# A minibinder on the helices and strands of an Enterococcus phage protein

The target was a phage protein from Enterococcus, possibly a single domain of it, and the starting design was a helical minibinder of 94 residues. All the structures and binding outcomes here were computed, and none was measured.

Target sequence: MSKCLDYLEKYLMGHPGKIVSLEKLKSLYADDFGENLNRKDQIVLISELKYSTTVKVINIFEKGVNKTAFCMHEKKFLNSEGN

Starting design: SEEIKEFFTGIFLFLRSYGLLSEKIAKKLEEALKKSPEEILVILIQILEKLKEEEEDEEIKKKLEDQIDHVLAFFPQYSPDFKIFFEIFGLEDN

This is the structural model for those sequences.
């Protein structure tokens, strides 16, 4: 499990029902590790998430823009009130 | 899949809203929908990178770069063969 996936899982577990955008993840990762999440690291993360039973990748279409985001798999995720 | 079609529609609408959707690009995108996720990914990245390279407005270049990142974060999950994604993206820019 990569450092990034471990971080993302812990963040989502600590914020039930939250959805984390790719931009938010990059910001959080940079703040906490002092390094940028590059494209290679992103591809590794996504390949790991293919087999994850905890975190899934979703697409949110918002204001004419695709946003790739991450949320907890098979837990009760409500968009705002269930957290 | 429906998620791929939805994502693809989002790229189409993004390009149209910024006046970047030429007839040639629109035709390429329509033909790409019939292809595998790996081929769609390549086509989308080629289009977006070319538009970014040609774009003079830094704000629009940043939006194009953001869309490239989202494509790279979205499409690999739909392919059993991630090796082609590493060849195209992860090893060439970093």
């Amino acid at each position: 499990m990569s450092k990034c996936l471990d971080y993302l899982e812990k963040y989502l577990m600590g914020h039930p029902g939250k959805i984390v955008s790719l931009e938010k993840l990059k910001s959080l990762y940079a703040d906490d590790f002092g390094e940028n999440l590059n494209r290679k690291d992103q591809i590794v993360l996504i390949s790991e998430l293919k087999y994850s039973t905890t975190v899934k990748v979703i697409n949110i279409f918002e204001k004419g823009v695709n946003k790739t985001a991450f949320c907890m798999h098979e837990k009760k995720f409500l968009n705002s009130e269930g957290n | 899949s429906e998620e791929i079609k939805e994502f693809f529609t989002g790229i189409f609408l993004f390009l149209r809203s910024y006046g970047l959707l030429s007839e040639k690009i629109a035709k390429k995108l329509e033909e790409a929908l019939k292809k595998s996720p790996e081929e769609i990914l390549v086509i989308l990245i080629q289009i977006l990178e070319k538009l970014k390279e040609e774009e003079e407005d830094e704000e629009i270049k940043k939006k194009l770069e953001d869309q490239i990142d989202h494509v790279l974060a979205f499409f690999p999950q739909y392919s059993p063969d991630f090796k082609i994604f590493f060849e195209i993206f992860g090893l060439e820019d970093n």

The binder laid helix 4 across a surface built from helices and strands. On the strand side, binder Q67 hydrogen bonded to the backbone of target N66, H70 lodged among target L22, E23, K67 and T68, and F7 and F14 reached over from helix 1 to target N59, N66 and V65. On the helical side, binder E49 and D69 formed salt bridges with target R39, D69 also with K26. Binder A73 and P76 rested against target I46, while helix 5 covered target I43 and V44.

## Helix 4 and its neighbours

The first trial was Q67R, and the variant's predicted affinity was lower than that of the starting design. Glutamine had hydrogen bonded to the backbone of target N66. With arginine the complex could not be placed reliably, so I can only suggest that the longer, charged side chain fitted poorly against the strand.

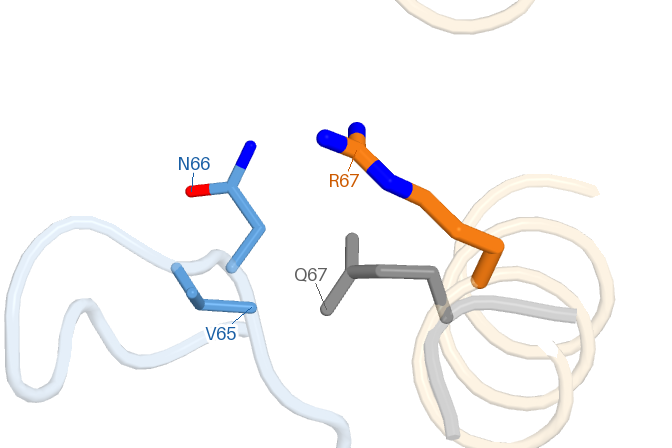
Q67R beside target V65 and N66, with the old side chain in gray, the new one in orange and target residues in blue. Throughout, dashed lines are the polar contacts of just the one model drawn; the description keeps to bonds found in a majority of the models.

The P76I variant showed essentially unchanged binding in the prediction. Isoleucine lay against target I46 as proline had and added a backbone hydrogen bond to target K50. Binder F89 picked up target R39 while Q77 lost target V57, so gains and losses may have cancelled. The starting design remained the current lead.

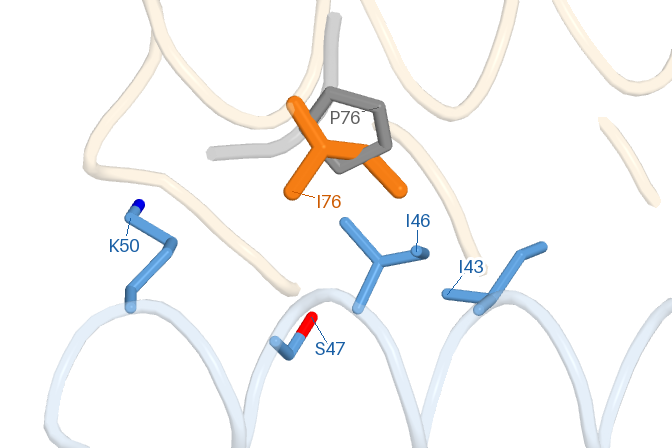
P76I with target I43, I46, S47 and K50.

The F7L/H70A/F82T variant was a stronger predicted binder and became the current lead. All three side chains shrank and gave up contacts. Leucine kept target N66 but left N59, and threonine only grazed target S47, where phenylalanine had covered S47 and K50. Alanine retained just a backbone hydrogen bond to target T68 from the histidine's network. Meanwhile binder K63 settled against target V65, and Q67 engaged target N66 more fully. Less bulk may have let helix 4 seat better along the strand, though no single edit can take the credit.

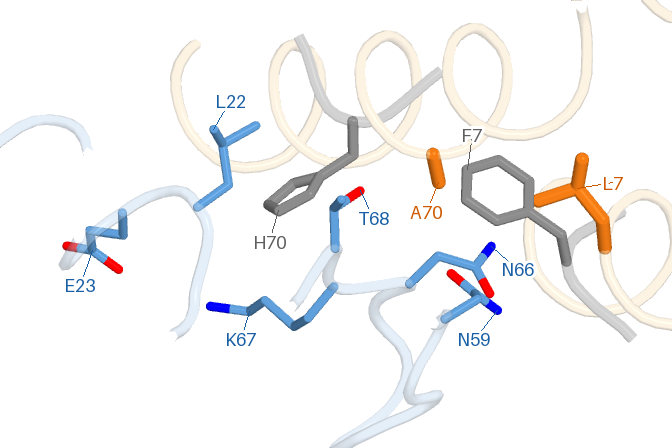
H70A and F7L among target L22, E23, N59, N66, K67 and T68.

## Charges facing the target's R39

The binder bearing E49D/K63E was predicted to engage the target less tightly than the current lead. Binder E49 had paired with target R39, and K63 had leaned on target V65. No dependable pose emerged for the variant. A shorter acid might struggle to reach the arginine, but the charge reversal at 63 could equally have been responsible.

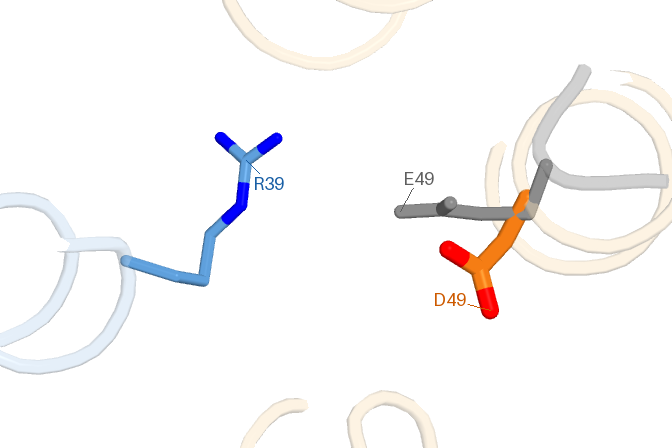
E49D next to target R39.

Modelled affinity after L7F/K52E/E65L stood far below that of the current lead. Before the edits, binder L7 touched target N66, K52 sat near the like charge of target R39, and E65 formed a salt bridge with that arginine. The new arrangement was too uncertain to interpret. Leucine cannot make the salt bridge, which is one plausible cost, and any relief from reversing K52 was not enough.

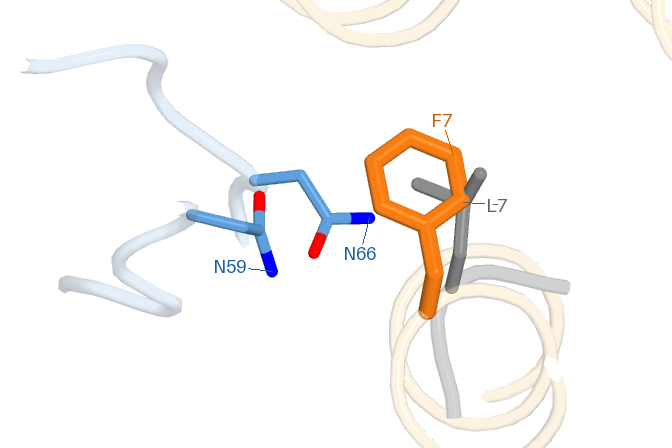
L7F near target N59 and N66.

## Helices 5 and 1 on either flank

With F85L, predicted affinity improved greatly, and the variant became the current lead. Leucine packed against target I43 just as phenylalanine had, and binder A73 gained target V57. Those contacts hardly explain so large an effect. Perhaps the smaller aliphatic side chain nested against the branched isoleucine more comfortably than a flat ring.

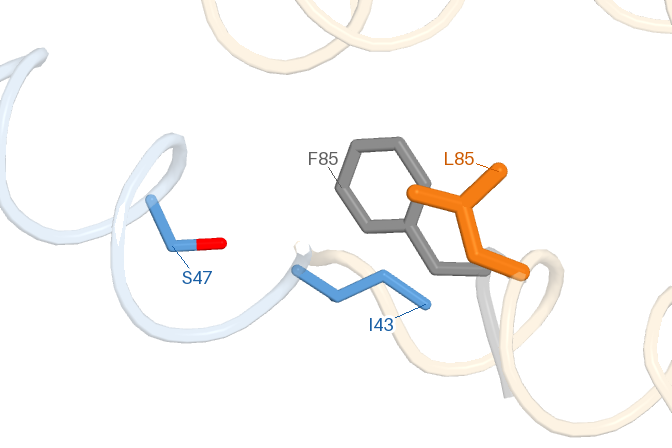
F85L with target I43 and S47.

The L7K/F14I variant's computed affinity was lower than the current lead's. Leucine had been only brushing target N66, and lysine brushed N59 instead, while isoleucine kept the phenylalanine's contact with target V65. Further away, binder P76 lost target S47, although T82 gained a hydrogen bond to it. These small exchanges did not single out a cause.

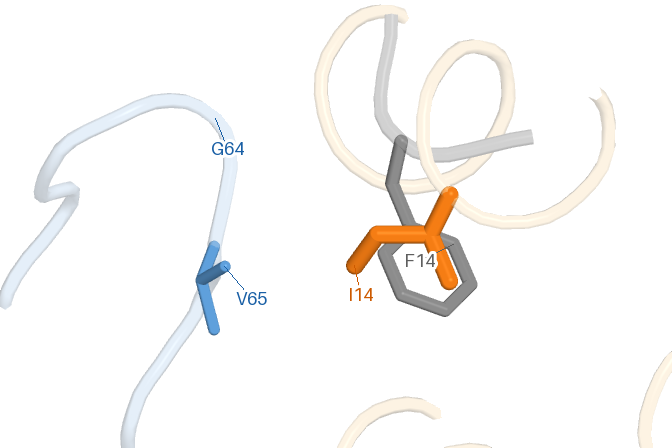
F14I beside target G64 and V65.

The F14Y variant showed reduced binding in the model. Tyrosine still lay on target V65, but binder K63 lost that valine, Q67 stopped packing against target N66, and A73 left target V57. Despite some gains elsewhere, the added hydroxyl seems to have unsettled helix 4 along the strand in this version of the binder.

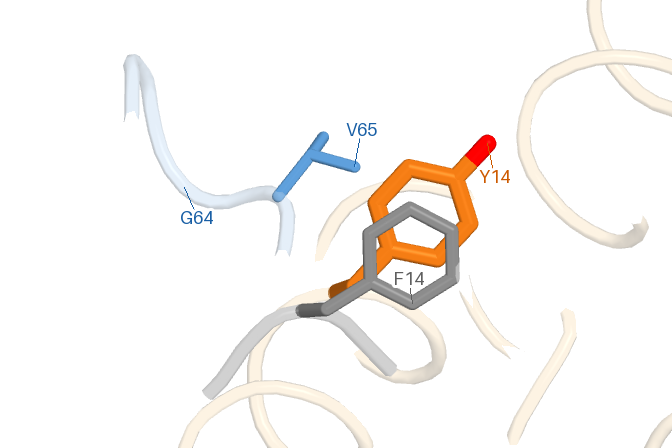
F14Y beside target G64 and V65.

## The middle of helix 4 and the target's basic patch

The E65Y/I68E variant was a weaker predicted binder than the current lead. The edits effectively moved an acid one turn along the helix. Binder E68 formed a salt bridge with target R39, which isoleucine had scarcely reached, while Y65 surrendered the glutamate's bridge and only skimmed the arginine. The position of the charge may matter, or the isoleucine may have been supporting the binder's own fold.

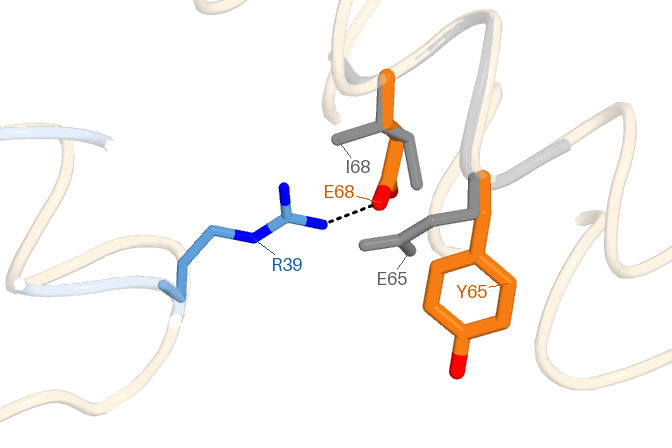
E65Y and I68E around target R39.

The binder bearing E65W/D66L/D69T was expected to hold the target far less tightly. Three acids disappeared, along with their salt bridges: E65 to target R39, D66 to target K67, and D69 to target K26 and R39. The replacements did find partners. Tryptophan lay on target R39 and Q42 and hydrogen bonded to the latter, leucine met target E23 and V65, and threonine sat against target L22 and I46. New packing apparently could not replace charge pairing on so basic a surface.

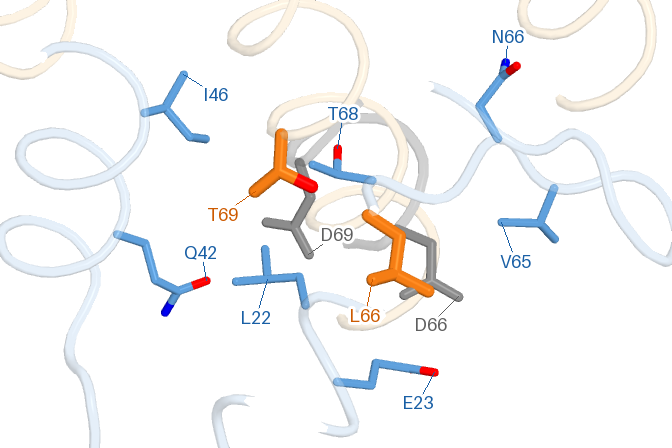
D69T and D66L among target L22, E23, Q42, I46, V65, N66 and T68.

Predicted affinity after I68A/S79N/F86L fell far below that of the current lead. Locally little changed: alanine grazed target R39 as isoleucine had, asparagine lost the serine's faint touch on target K50, and leucine kept target K40 and I43. However, binder E65 and D66 lost their salt bridges, and D69 its hydrogen bond to target Q42. The edits may have shifted helix 4 enough to pull its acids out of position.

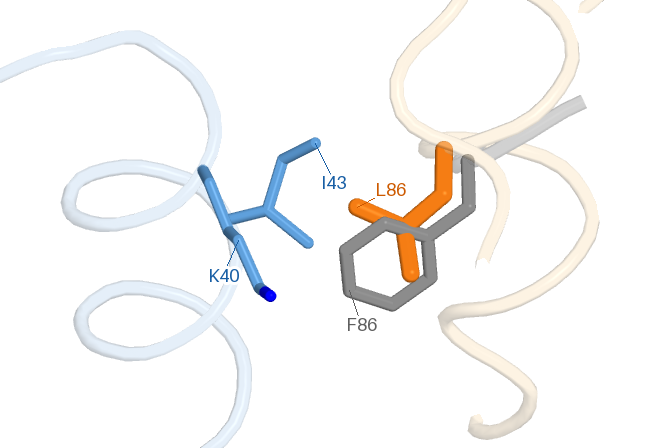
F86L against target K40 and I43.

E65H compromised the computed affinity. Histidine, mostly neutral, made only glancing contact with target K26 and R39, where glutamate had formed a salt bridge with R39, and binder A73 slipped off target V57. This single edit supported the inference that position 65 needs its negative charge, in keeping with the leucine, tyrosine and tryptophan variants.

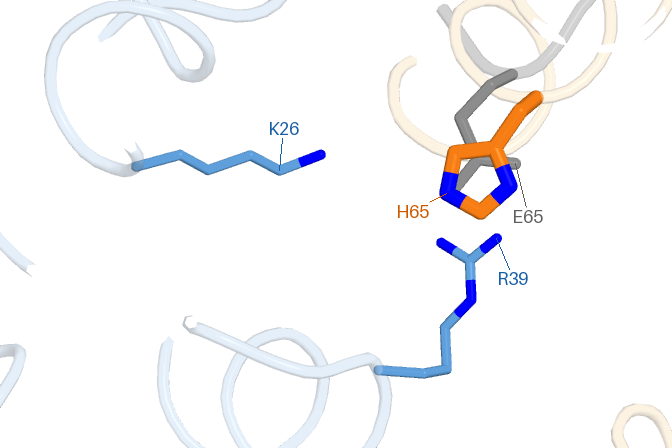
E65H near target K26 and R39.

## The surface around the target's I43 and I46

The P76I/F86Y variant's predicted affinity was higher, and it became the current lead. Proline had touched target I46, S47 and K50. Isoleucine packed on I43, I46 and S47 and kept the backbone hydrogen bond to K50. Tyrosine stayed on target K40 but released I43, while binder L72 moved from target R39 onto Q42 and I43. Aliphatic side chains thus took over more of the hydrophobic ridge. Since P76I alone had been neutral earlier, the gain could reflect the tyrosine, the pair or the intervening edits.

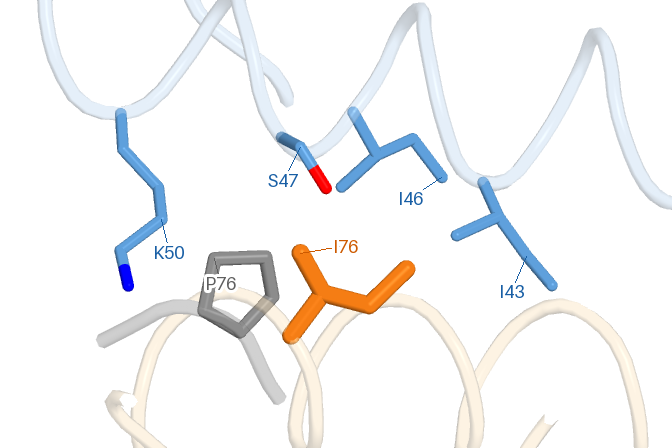
P76I against target I43, I46, S47 and K50.

The G10F/I76M variant showed sharply reduced binding in the prediction. Phenylalanine packed against target F61, which glycine had hardly reached. Methionine held target I46 and S47 but lost I43 and the backbone bond to K50, and binder Q77 and S79 lost hydrogen bonds to the target too. Either a new ring wedged under helix 1 or a flexible side chain at 76 could have lifted this end of helix 4.

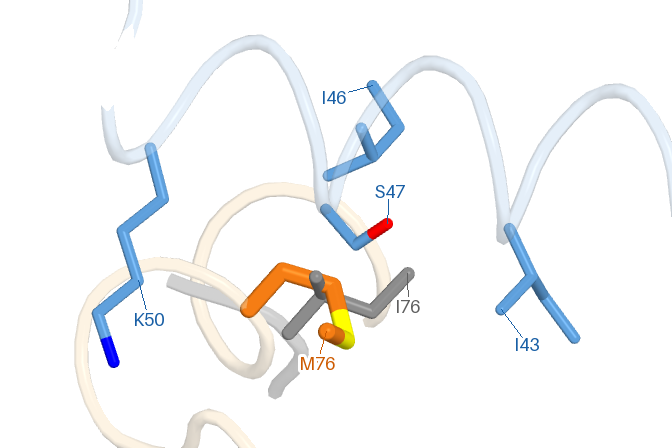
I76M with target I43, I46, S47 and K50.

The L7R/I76T/E92I variant was a much weaker predicted binder than the current lead. Arginine exchanged a faint contact with target N66 for a hydrogen bond to N59, threonine kept all the partners of I76, and position 92 lost its light touch on target K40. Binder F74 left target N59, and D69 and L72 both left target Q42. A hydroxyl on the hydrophobic ridge could be costly even with contacts preserved, but the other edits may share the blame.

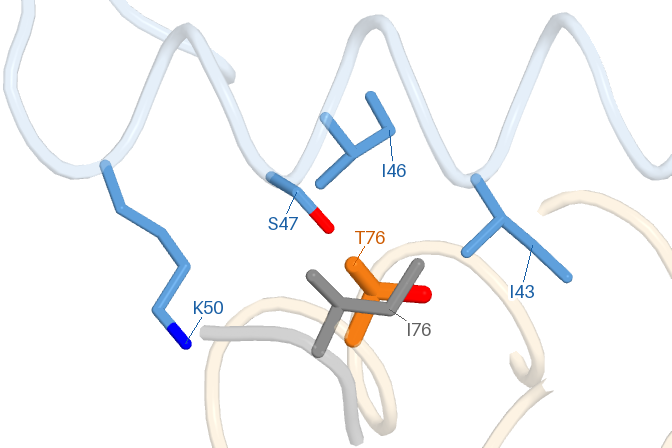
I76T with target I43, I46, S47 and K50.

The binder bearing A73F engaged the target less tightly in the model. Alanine had simply rested on target I46, whereas the ring reached deep among target L22, L45, I46, L49, V57, T68 and F70. That looked like a well-filled pocket, yet binder L72 lost target Q42 and I43, and I76 also lost I43. The ring probably found room at the expense of its neighbours' fit.

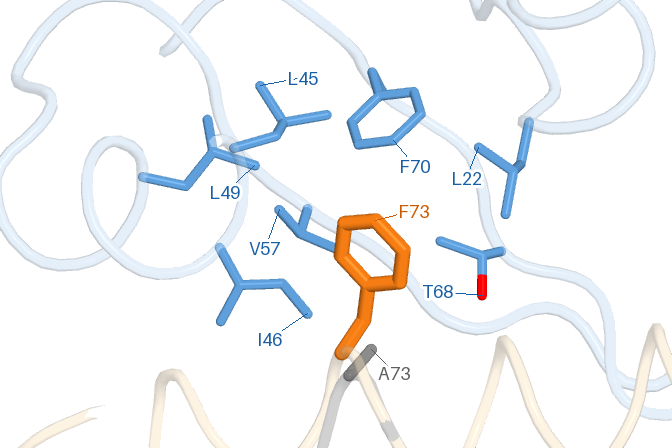
A73F among target L22, L45, I46, L49, V57, T68 and F70.

## The start of helix 4, between the target's E23 and strand

Computed affinity after K62E stood about level with that of the current lead, which was retained. Lysine had formed a salt bridge with target E23, and glutamate found no lasting partner. That bridge presumably contributed little, as is common for ion pairs at a solvent-exposed rim.

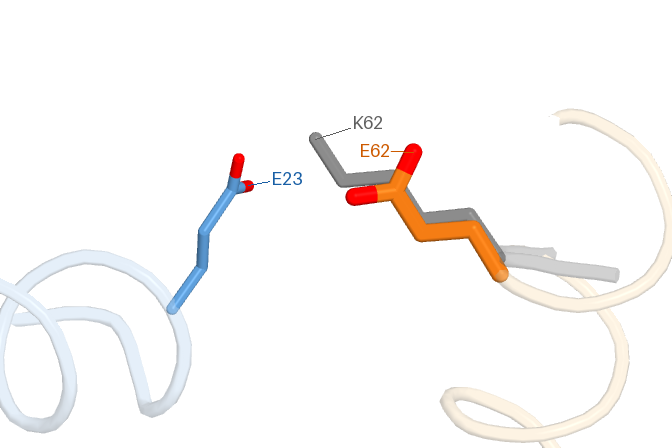
K62E near target E23.

F14Y/D66S improved the predicted affinity and gave a new current lead. Tyrosine stayed on target V65. Serine gave up the aspartate's salt bridge to target K67 and hydrogen bonded to the backbone of target N66. Binder Q67 added a bond to the backbone of target G64, and E65 gained a salt bridge to target K26. A small polar residue may have let helix 4 approach the strand more closely. F14Y alone had hurt an earlier lead, which points toward the serine, but D66S was never tried alone.

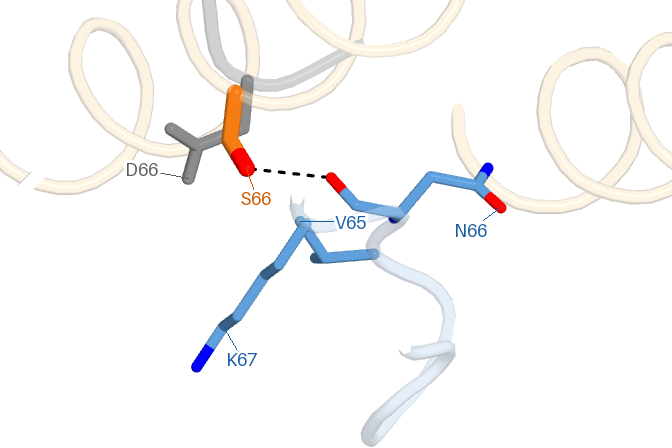
D66S beside target V65, N66 and K67.

The S66E variant's modelled affinity was lower than the current lead's. Glutamate lost the bond to the backbone of target N66, lay against target K67 and brought its charge close to target E23. Binder Q67 also lost its bond to target G64. Extra length and repulsion from E23 both plausibly worked against it, and serine stayed.

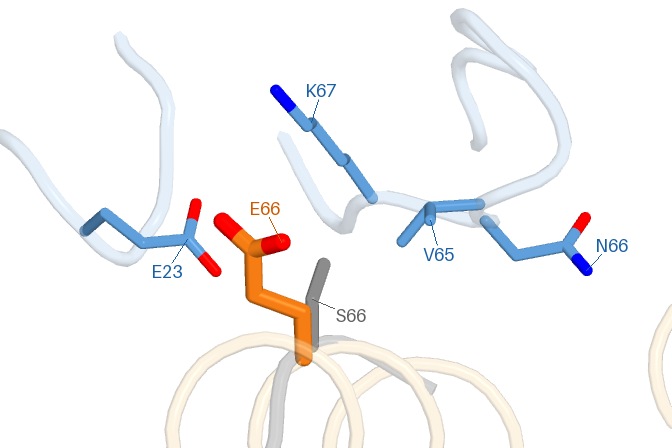
S66E among target E23, V65, N66 and K67.

## The interface as a whole

The best design carried F7L/F14Y/D66S/H70A/P76I/F82T/F85L/F86Y. It was predicted to bind far better than the starting design, with a confidently modelled interface.

Final design: SEEIKELFTGIFLYLRSYGLLSEKIAKKLEEALKKSPEEILVILIQILEKLKEEEEDEEIKKKLESQIDAVLAFFIQYSPDTKILYEIFGLEDN

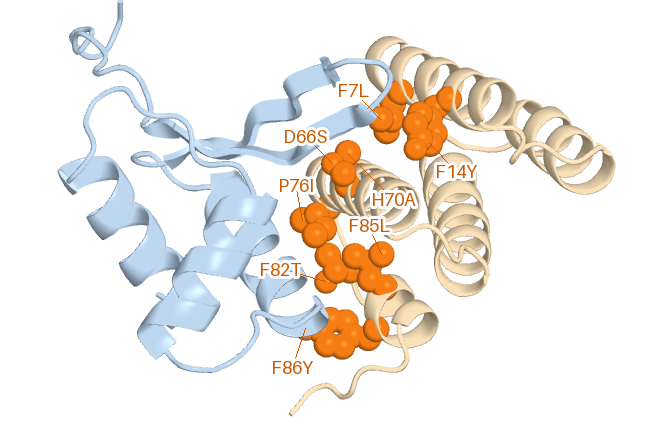
The final complex, with the target in pale blue, the binder in pale orange and side chains that differ from the start as orange spheres.

The predictions favor a binder whose helix 4 meets three kinds of surface. Facing target K26 and R39, they favor acids at binder 65 and 69, supported by E49, with the clearest evidence for E65. Along target G64 to T68, they favor compact or neutral polar side chains that bond to the strand: serine at 66, glutamine at 67 and alanine at 70. Over target I43 and I46, they favor moderate aliphatic side chains at 72 and 76 and especially leucine at 85, with alanine kept at 73. Binder L7, Y14, T82 and Y86 belonged to favorable combinations, but none was shown to help alone, and the charge at 62 mattered little.

The predictions argue against neutralizing 65, or placing arginine at 67, glutamate at 66 or phenylalanine at 73. On this target, added contacts often came with weaker predicted binding, and the modelled gains went to designs that kept the central salt bridges while trimming bulk around them.